# Side-chain requirements of a minibinder against an AP-5 sigma-1-like subunit

A site that mixes nonpolar side chains with charges of both signs poses a chemical problem: a binder must cover the former while leaving the latter access to water or a polar partner. The AP-5 complex subunit sigma-1-like protein of *Branchiostoma* presented such a surface to a 91-residue minibinder. All structures and binding outcomes described here were computed, and none was measured.

Target sequence: MVRSVIIQTVTPGPCRVLYAQMYGCAGDQTGSLAQTAARGRQKEQVATVARQVQSECSFQQHCAAADPVGEEVRRHLSQEGAVVPQTGIFQMPPGEPFGTKVFTVWQTAANCGLALVCENHENRQQAAATLSQIFRLLRQHLRVLTQPEEVLQKADRVAAILHHFLPQGQLLFLNSRAVRHKEKELELMLSGK

Starting binder: SYDKELFEKYLKLSFEEAKKIFLEAVKNGDENSLKQLARVGDEKGWNFVDALLKEDATKSEIVLVLRIYIDVSPNFLYYQEKLTEKIRELN

Computed backbone of the complex, before any changes:
């Protein structure tokens, strides 16, 4: 399953979480002290992933800046209004911040980043495909590339997208027809039908 | 950013005094006061978000409070859920 979904700002500027979701941590009834500690761990988990995505994105940008051919291509595409996304994957060993081995797939475009933190047994290609799907929907329904703060203003739309395309943190394998069907269901939900 | 002097000042307040200052800070967009009061609320077990939701808060006020709690609160997932539902109602 997916353990966490994180939407954040990325470079340039400070790393700021705009929305997060955690999955599979429900049902700990050991008391208020245990709940407080668990919530503190969840906050630290989200913050640690967000900082690492920022660092990975910045590193890729520095490597790209050292390649004059790639830099010229990127400048040309930006002048034509094309947004060039960055993507990556990293692993986190058992212990911190998740206790178990997890991997994170991430994608950024302009100043907006999206990450899925997945259990180690999950399929990397399926996770990356789901990540790209969710990011495409965020770009379609929100102005995340120009106004990433709109994630806060339309947090209800973010929740709806995740509910339909990452239900209970489960990675879905969808063909094009199934994707279009879910997109229509999402549109009906967002219109209040 | 952490403002220790303001945090300690607000920590000495009663719930009703702190709630009044919180609701006023929301209307004025006073982010520093909101950050410290969110931290005080977490320390004391006070739910300023429930107080806000009983008011006729604007969408921009709800979004401001959502941003503050995501930034500073260990309980932000709980508050994010409540505030997101309010945003849905206002949209």
């Amino acid at each position: 399953m997916v353990r966490s979904v994180i939407i954040q700002t990325v470079t340039p500027g400070p790393c700021r979480v705009l929305y997060a979701q955690m999955y599979g941590c429900a049902g700990d009834q050991t008391g208020s002290l245990a709940q407080t500690a668990a919530r503190g761990r969840q906050k630290e988990q989200v913050a640690t992933v967000a900082r690492q995505v920022q660092s990975e994105c910045s590193f890729q940008q520095h490597c790209a800046a050292a390649d004059p051919v790639g830099e010229e291509v990127r400048r040309h595409l930006s002048q034509e209004g094309a947004v060039v996304p960055q993507t990556g994957i990293f692993q986190m060993p058992p212990g911190e911040p998740f206790g178990t081995k997890v991997f994170t797939v991430w994608q950024t475009a302009a100043n907006c980043g999206l990450a899925l933190v997945c259990e180690n047994h999950e399929n990397r290609q399926q996770a990356a495909a789901t990540l790209s799907q969710i990011f495409r929907l965020l770009r379609q329904h929100l102005r995340v590339l120009t106004q990433p703060e709109e994630v806060l203003q339309k947090a209800d739309r973010v929740a709806a997208i995740l509910h339909h395309f990452l239900p209970q943190g489960q990675l879905l394998f969808l063909n094009s027809r199934a994707v279009r069907h879910k997109e229509k269901e999402l549109e009906l939900m967002l219109s209040g039908k | 950013s952490y403002d220790k002097e303001l945090f300690e000042k607000y920590l000495k307040l009663s719930f009703e005094e702190a709630k009044k200052i919180f609701l006023e800070a929301v209307k004025n967009g006073d982010e520093n006061s909101l950050k410290q009061l969110a931290r005080v609320g977490d320390e004391k077990g006070w739910n300023f978000v429930d107080a806000l939701l009983k008011e006729d808060a604007t969408k921009s006020e709800i979004v401001l409070v959502l941003r503050i709690y995501i930034d500073v609160s260990p309980n932000f997932l709980y508050y994010q859920e409540k505030l997101t539902e309010k945003i849905r109602e206002l949209n």

The starting design engaged the target mainly through its fifth and sixth helices. Helix 5 lay against target R16, V17, L152 and Q153, while helix 6 ran along the strand bearing target Y19, A20 and M22 and reached D156. Each mutant was made from the best design so far and compared with it.

## 1. L66I

Binder L66, in helix 5, rested against target L152. The L66I swap made predicted binding weaker, and it was dropped. The binder adopted a different pose, with I66 meeting target L77. Isoleucine is as nonpolar as leucine but branches nearer the backbone, so shape probably mattered here.

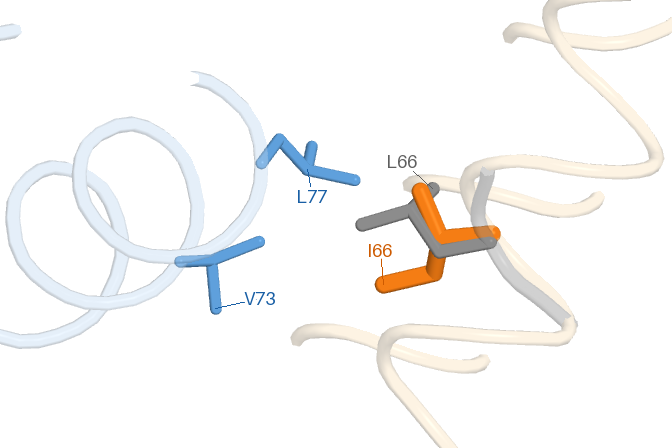
L66I near target V73 and L77, with the old binder laid onto the new pose (old side chain gray, new orange, target residues blue). Only one of the repeated predictions is pictured each time, with dashes for its possible hydrogen bonds; the description keeps to bonds found in a majority of the models.

## 2. P74V

Binder P74, in the loop between helices 5 and 6, only grazed target R39, G40 and K43. Predicted affinity with P74V improved on the best design so far, and the swap was carried forward. V74 settled against target G40. Glycine leaves a helix surface exposed, and a compact nonpolar side chain plausibly covered it well.

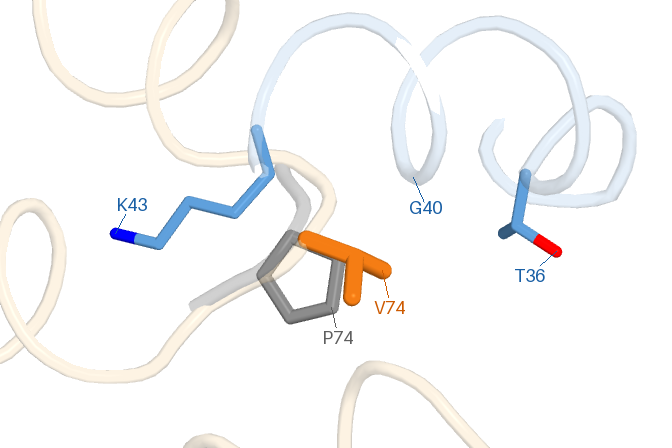
P74V beside target T36, G40 and K43.

## 3. Y78K+Y79F

In helix 6, binder Y78 brushed target R39, and Y79 had no lasting target contact. Set against the best design so far, Y78K+Y79F was far inferior in predicted binding. It could not be placed reliably on the target. A positive charge near R39 may have been unfavorable, although the hydroxyl lost at position 79 could also have contributed.

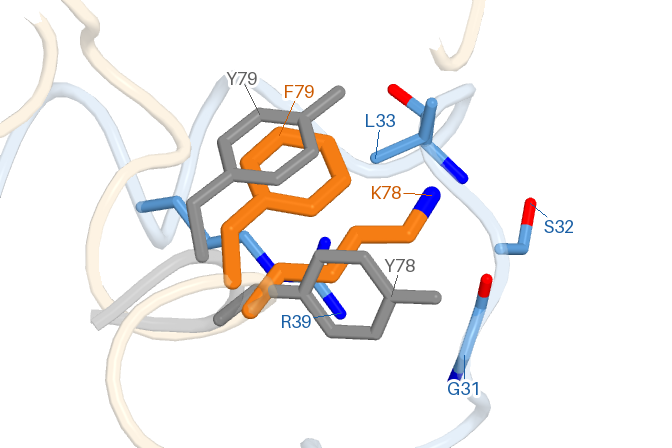
Y78K+Y79F laid onto the earlier pose, near target G31, S32, L33 and R39.

## 4. Q80S+R88N

Binder Q80 lay against target Y19 and hydrogen-bonded to the backbone of A20, while R88, farther along helix 6, met target D156. When Q80S+R88N was made, predicted binding fell sharply, and no dependable pose emerged. Serine was probably too short to reach the strand, and asparagine removed a positive charge beside an aspartate. Either could have been responsible.

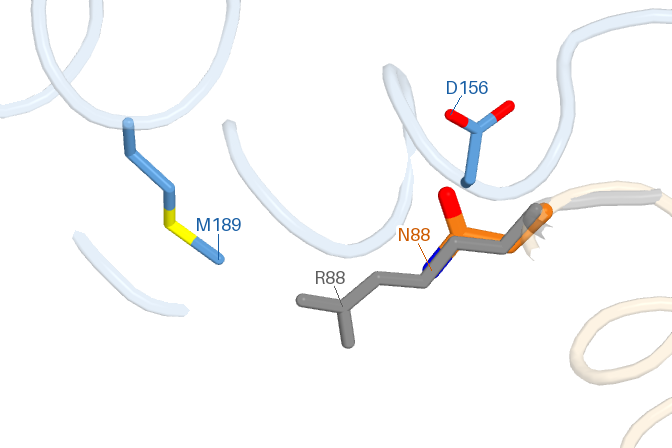
R88N with target D156 and M189.

## 5. R67K+F76E

Binder R67, in helix 5, touched target L152 and R16, despite the latter's like charge. F76, in helix 6, nestled among target A20, K43 and V46. R67K+F76E made predicted binding much weaker and left the pose uncertain. Replacing an aromatic ring with a carboxylate in largely nonpolar surroundings was a plausible cause, but that swap was not isolated.

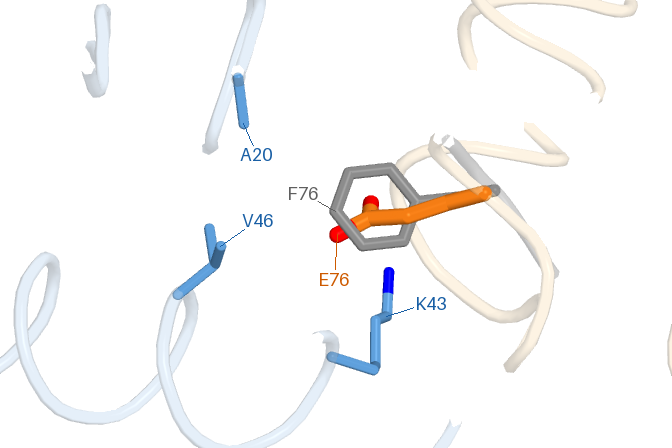
F76E laid onto the earlier pose, among target A20, K43 and V46.

## 6. V72L+E81A

Binder V72, in helix 5, made only glancing contact with target K43, and E81, in helix 6, had no steady target partner. Predicted affinity with V72L+E81A declined steeply from the best design so far. No reliable complex was obtained, and the sparse original contacts did not explain why.

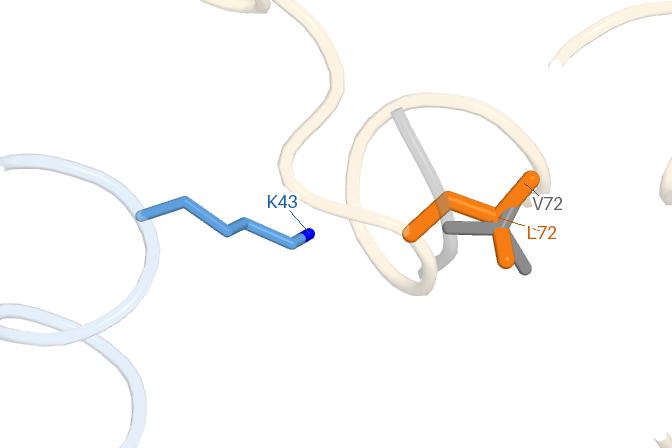
V72L laid onto the earlier pose, beside target K43.

## 7. V72S

This mutant changed only binder V72, at the fringe of target K43. Compared with the best design so far, V72S proved far inferior in modelled binding, with no trustworthy pose. Because valine scarcely touched the target, its size and nonpolar character may instead have supported the binder's own structure just before the interface loop.

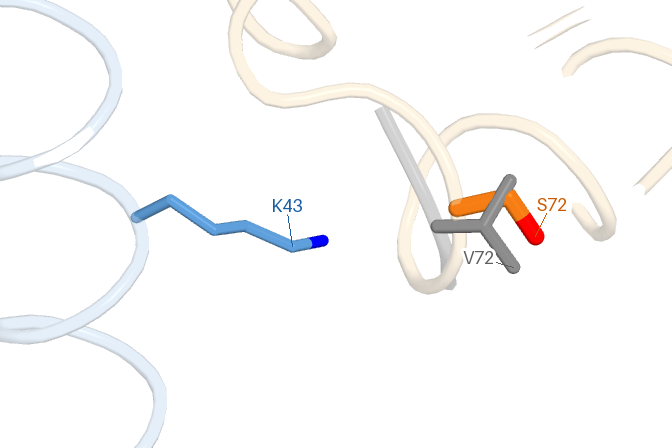
V72S superimposed on the earlier pose, with target K43.

## 8. F7Y+K54V

Binder F7, in helix 1, and K54, in helix 4, both lacked steady contact with the target. When F7Y+K54V was introduced, predicted binding rose greatly, and both swaps were carried forward alongside P74V. Neither new residue engaged the target, but binder Y78 gained a contact with target T30. The effect was presumably indirect, perhaps an adjustment of the helical bundle, and could not be assigned to either swap.

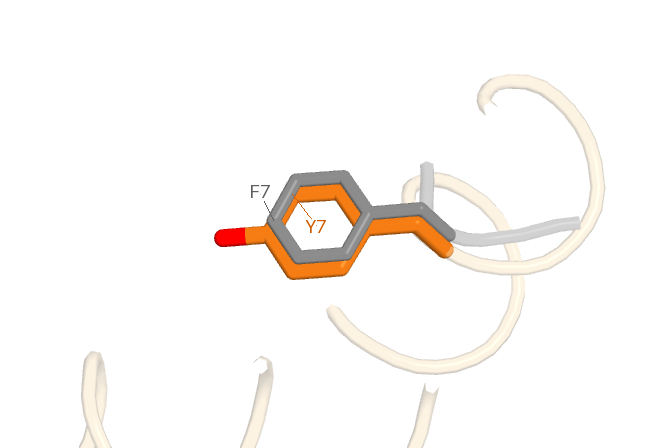
F7Y, with no target residue close enough to be drawn.

## 9. V72S

Binder V72, still only skimming target K43, was replaced with serine in the new background. V72S made predicted binding much weaker, and the binder again lacked a convincing placement. The swaps in helices 1 and 4 had apparently not relieved its dependence on this valine.

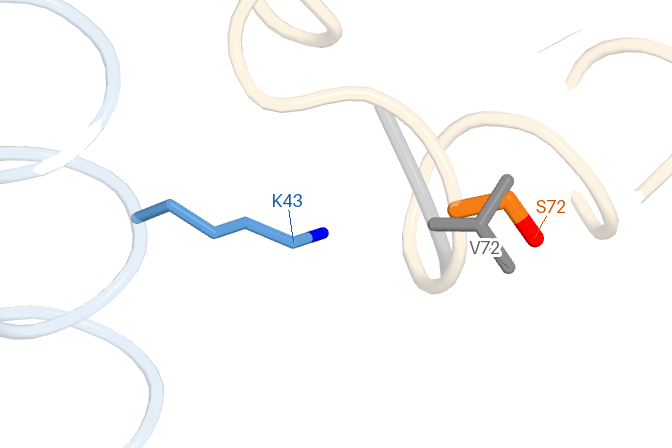
V72S overlaid on the preceding design's pose, next to target K43.

## 10. E55S+V72S

Binder E55 sat in a loop with no regular target contact, while V72 lay at the edge of target K43. Predicted affinity with E55S+V72S dropped far below that of the best design so far. S55 remained unengaged and S72 still grazed K43, but binder K59 and Y78 lost their packing against target Q153 and T30, respectively. These distant losses suggested a subtle change in how the binder sat.

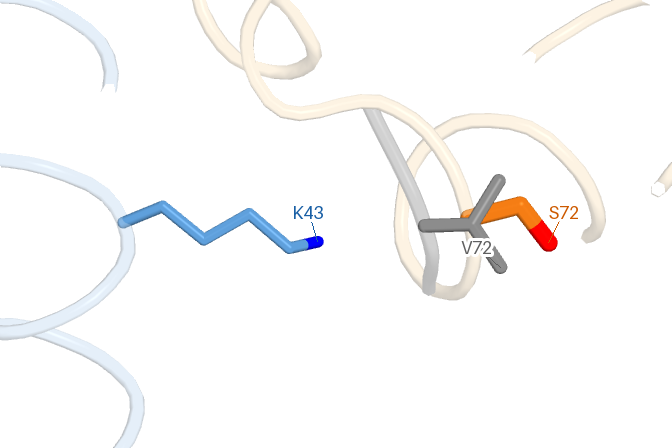
V72S in the E55S+V72S mutant, beside target K43.

## 11. L11K+V72S

Binder L11, in helix 1, had no persistent target contact, and V72 touched target K43 only lightly. Against the best design so far, L11K+V72S was far inferior in computed binding. K11 found no partner, S72 stayed marginal, and binder Y78 lost contact with target L33. V72S alone had been comparably damaging, so the separate effect of L11K remained unknown.

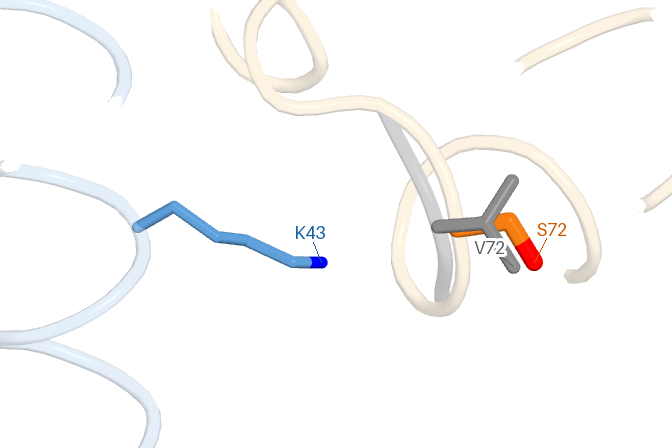
V72S in the L11K+V72S mutant, beside target K43.

## 12. E81D

In the best design so far, binder E81 hydrogen-bonded to target T30. When E81D was made, predicted binding went down. D81 held no steady target contact, and the packing of binder K59 on target Q153 and of binder Y78 on T30 also disappeared. Aspartate kept the charge but, being one methylene shorter, probably could not reach the threonine.

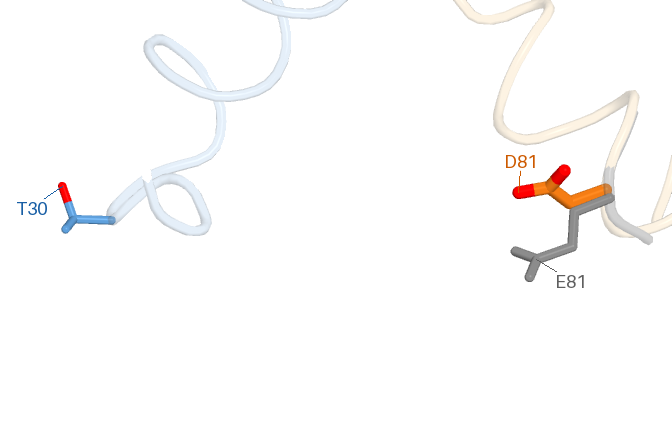
E81D near target T30.

## 13. V74E

Binder V74 covered target G40 from the interface loop. V74E made predicted binding weaker. E74 merely skirted target R39, G40 and K43, forming no salt bridge, and binder Y78 lost target T30. A flexible, charged side chain seemed a poorer cover for the glycine than valine, even with basic residues nearby.

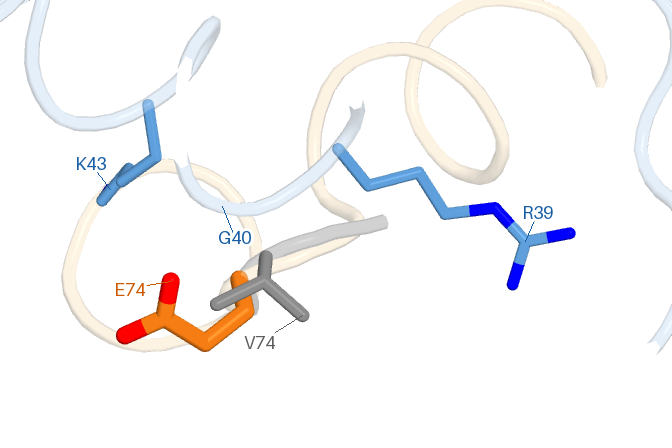
V74E beside target R39, G40 and K43.

## 14. K59H+V63I

In helix 5, binder K59 lay along target Q153 and hydrogen-bonded to its backbone, while V63 touched target L152 and Q153. Predicted affinity with K59H+V63I showed a large decline, and the pose was unresolved. Histidine may have lacked lysine's reach, or isoleucine may have crowded the interface; the pair could not distinguish these explanations.

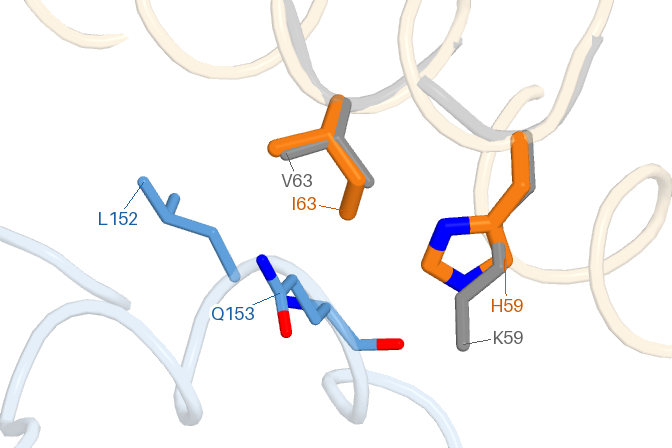
K59H+V63I laid onto the earlier pose, with target L152 and Q153.

## 15. L66K

Binder L66 supplied a nonpolar contact with target L152. Set beside the best design so far, L66K was far inferior in predicted binding and yielded no credible pose. Burying an ammonium group here was probably costly. Together with L66I, this suggested that the position needed both the shape and the hydrophobicity of leucine.

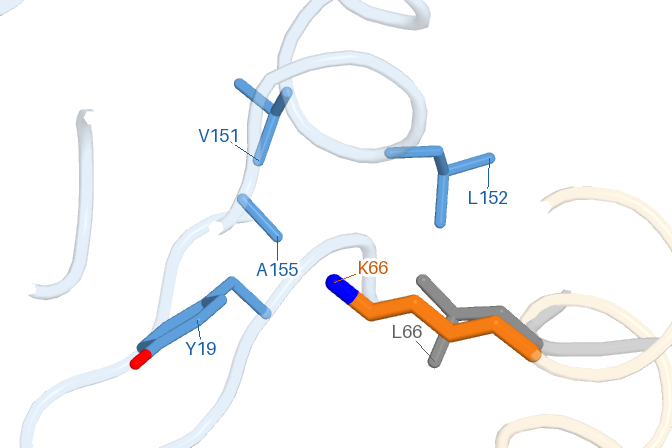
L66K with target Y19, V151, L152 and A155.

## 16. R67K+V74I

Binder R67 lay against target R16 and L152, and V74 against target G40. When R67K+V74I was made, predicted binding fell steeply. K67 still touched R16 and L152, whereas I74 left G40 and only brushed target T36, R39 and K43. Binder K59 and Y78 also lost their packing against target Q153 and T30, respectively. Isoleucine may have fitted the glycine poorly, but an effect of R67K could not be excluded.

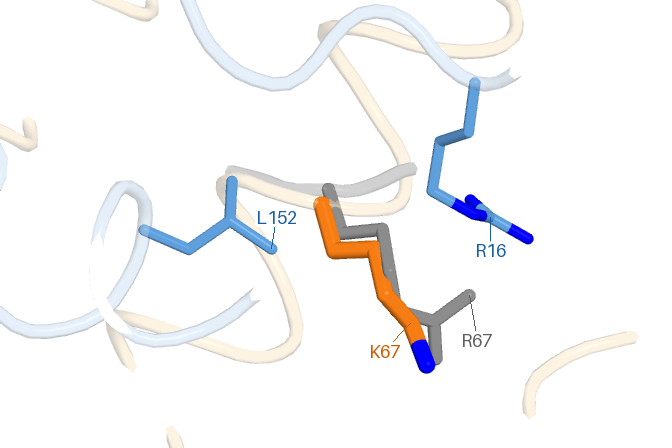
R67K beside target R16 and L152.

## What the predictions favored

The best design overall carried F7Y+K54V+P74V. Its predicted binding was far better than that of the starting design, and its interface was modelled with confidence.

Final binder: SYDKELYEKYLKLSFEEAKKIFLEAVKNGDENSLKQLARVGDEKGWNFVDALLVEDATKSEIVLVLRIYIDVSVNFLYYQEKLTEKIRELN

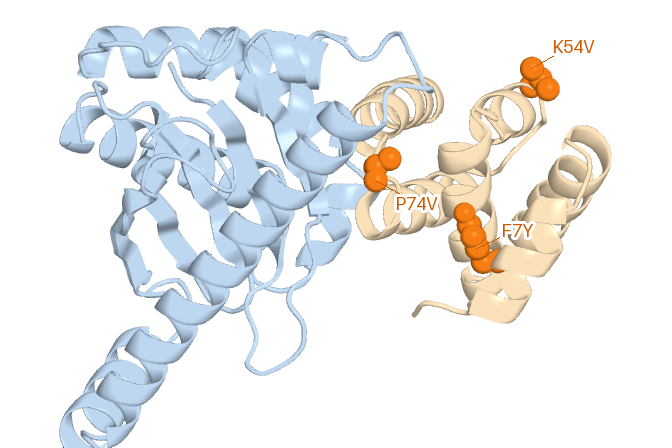
The final complex, with the target pale blue, the binder pale orange and side chains that differ from the start as orange spheres.

The predictions favored a nonpolar center: binder V63 and L66 against target L152, I70 on target V17, F76 and L77 around target A20, and a compact valine at position 74 over target G40. Binder Y78 and Y79 extended this surface onto target L33. Around it, long polar side chains appeared suitable: binder K59 and Q80 reached the target backbone at Q153 and A20, E81 reached target T30, and R88 met target D156.

Single swaps gave the clearest support, favoring leucine at binder position 66, valine at 72 and 74, and glutamate at 81. Evidence for positions 59, 63, 67, 76, 78, 79, 80 and 88 came only from paired swaps, as did the benefit of Y7 with V54 away from the interface; I70 and L77 were never varied. The predictions argued against charge in the nonpolar center, shortened polar side chains at its rim and serine at position 72, and showed that even a conservative swap could disturb the fit.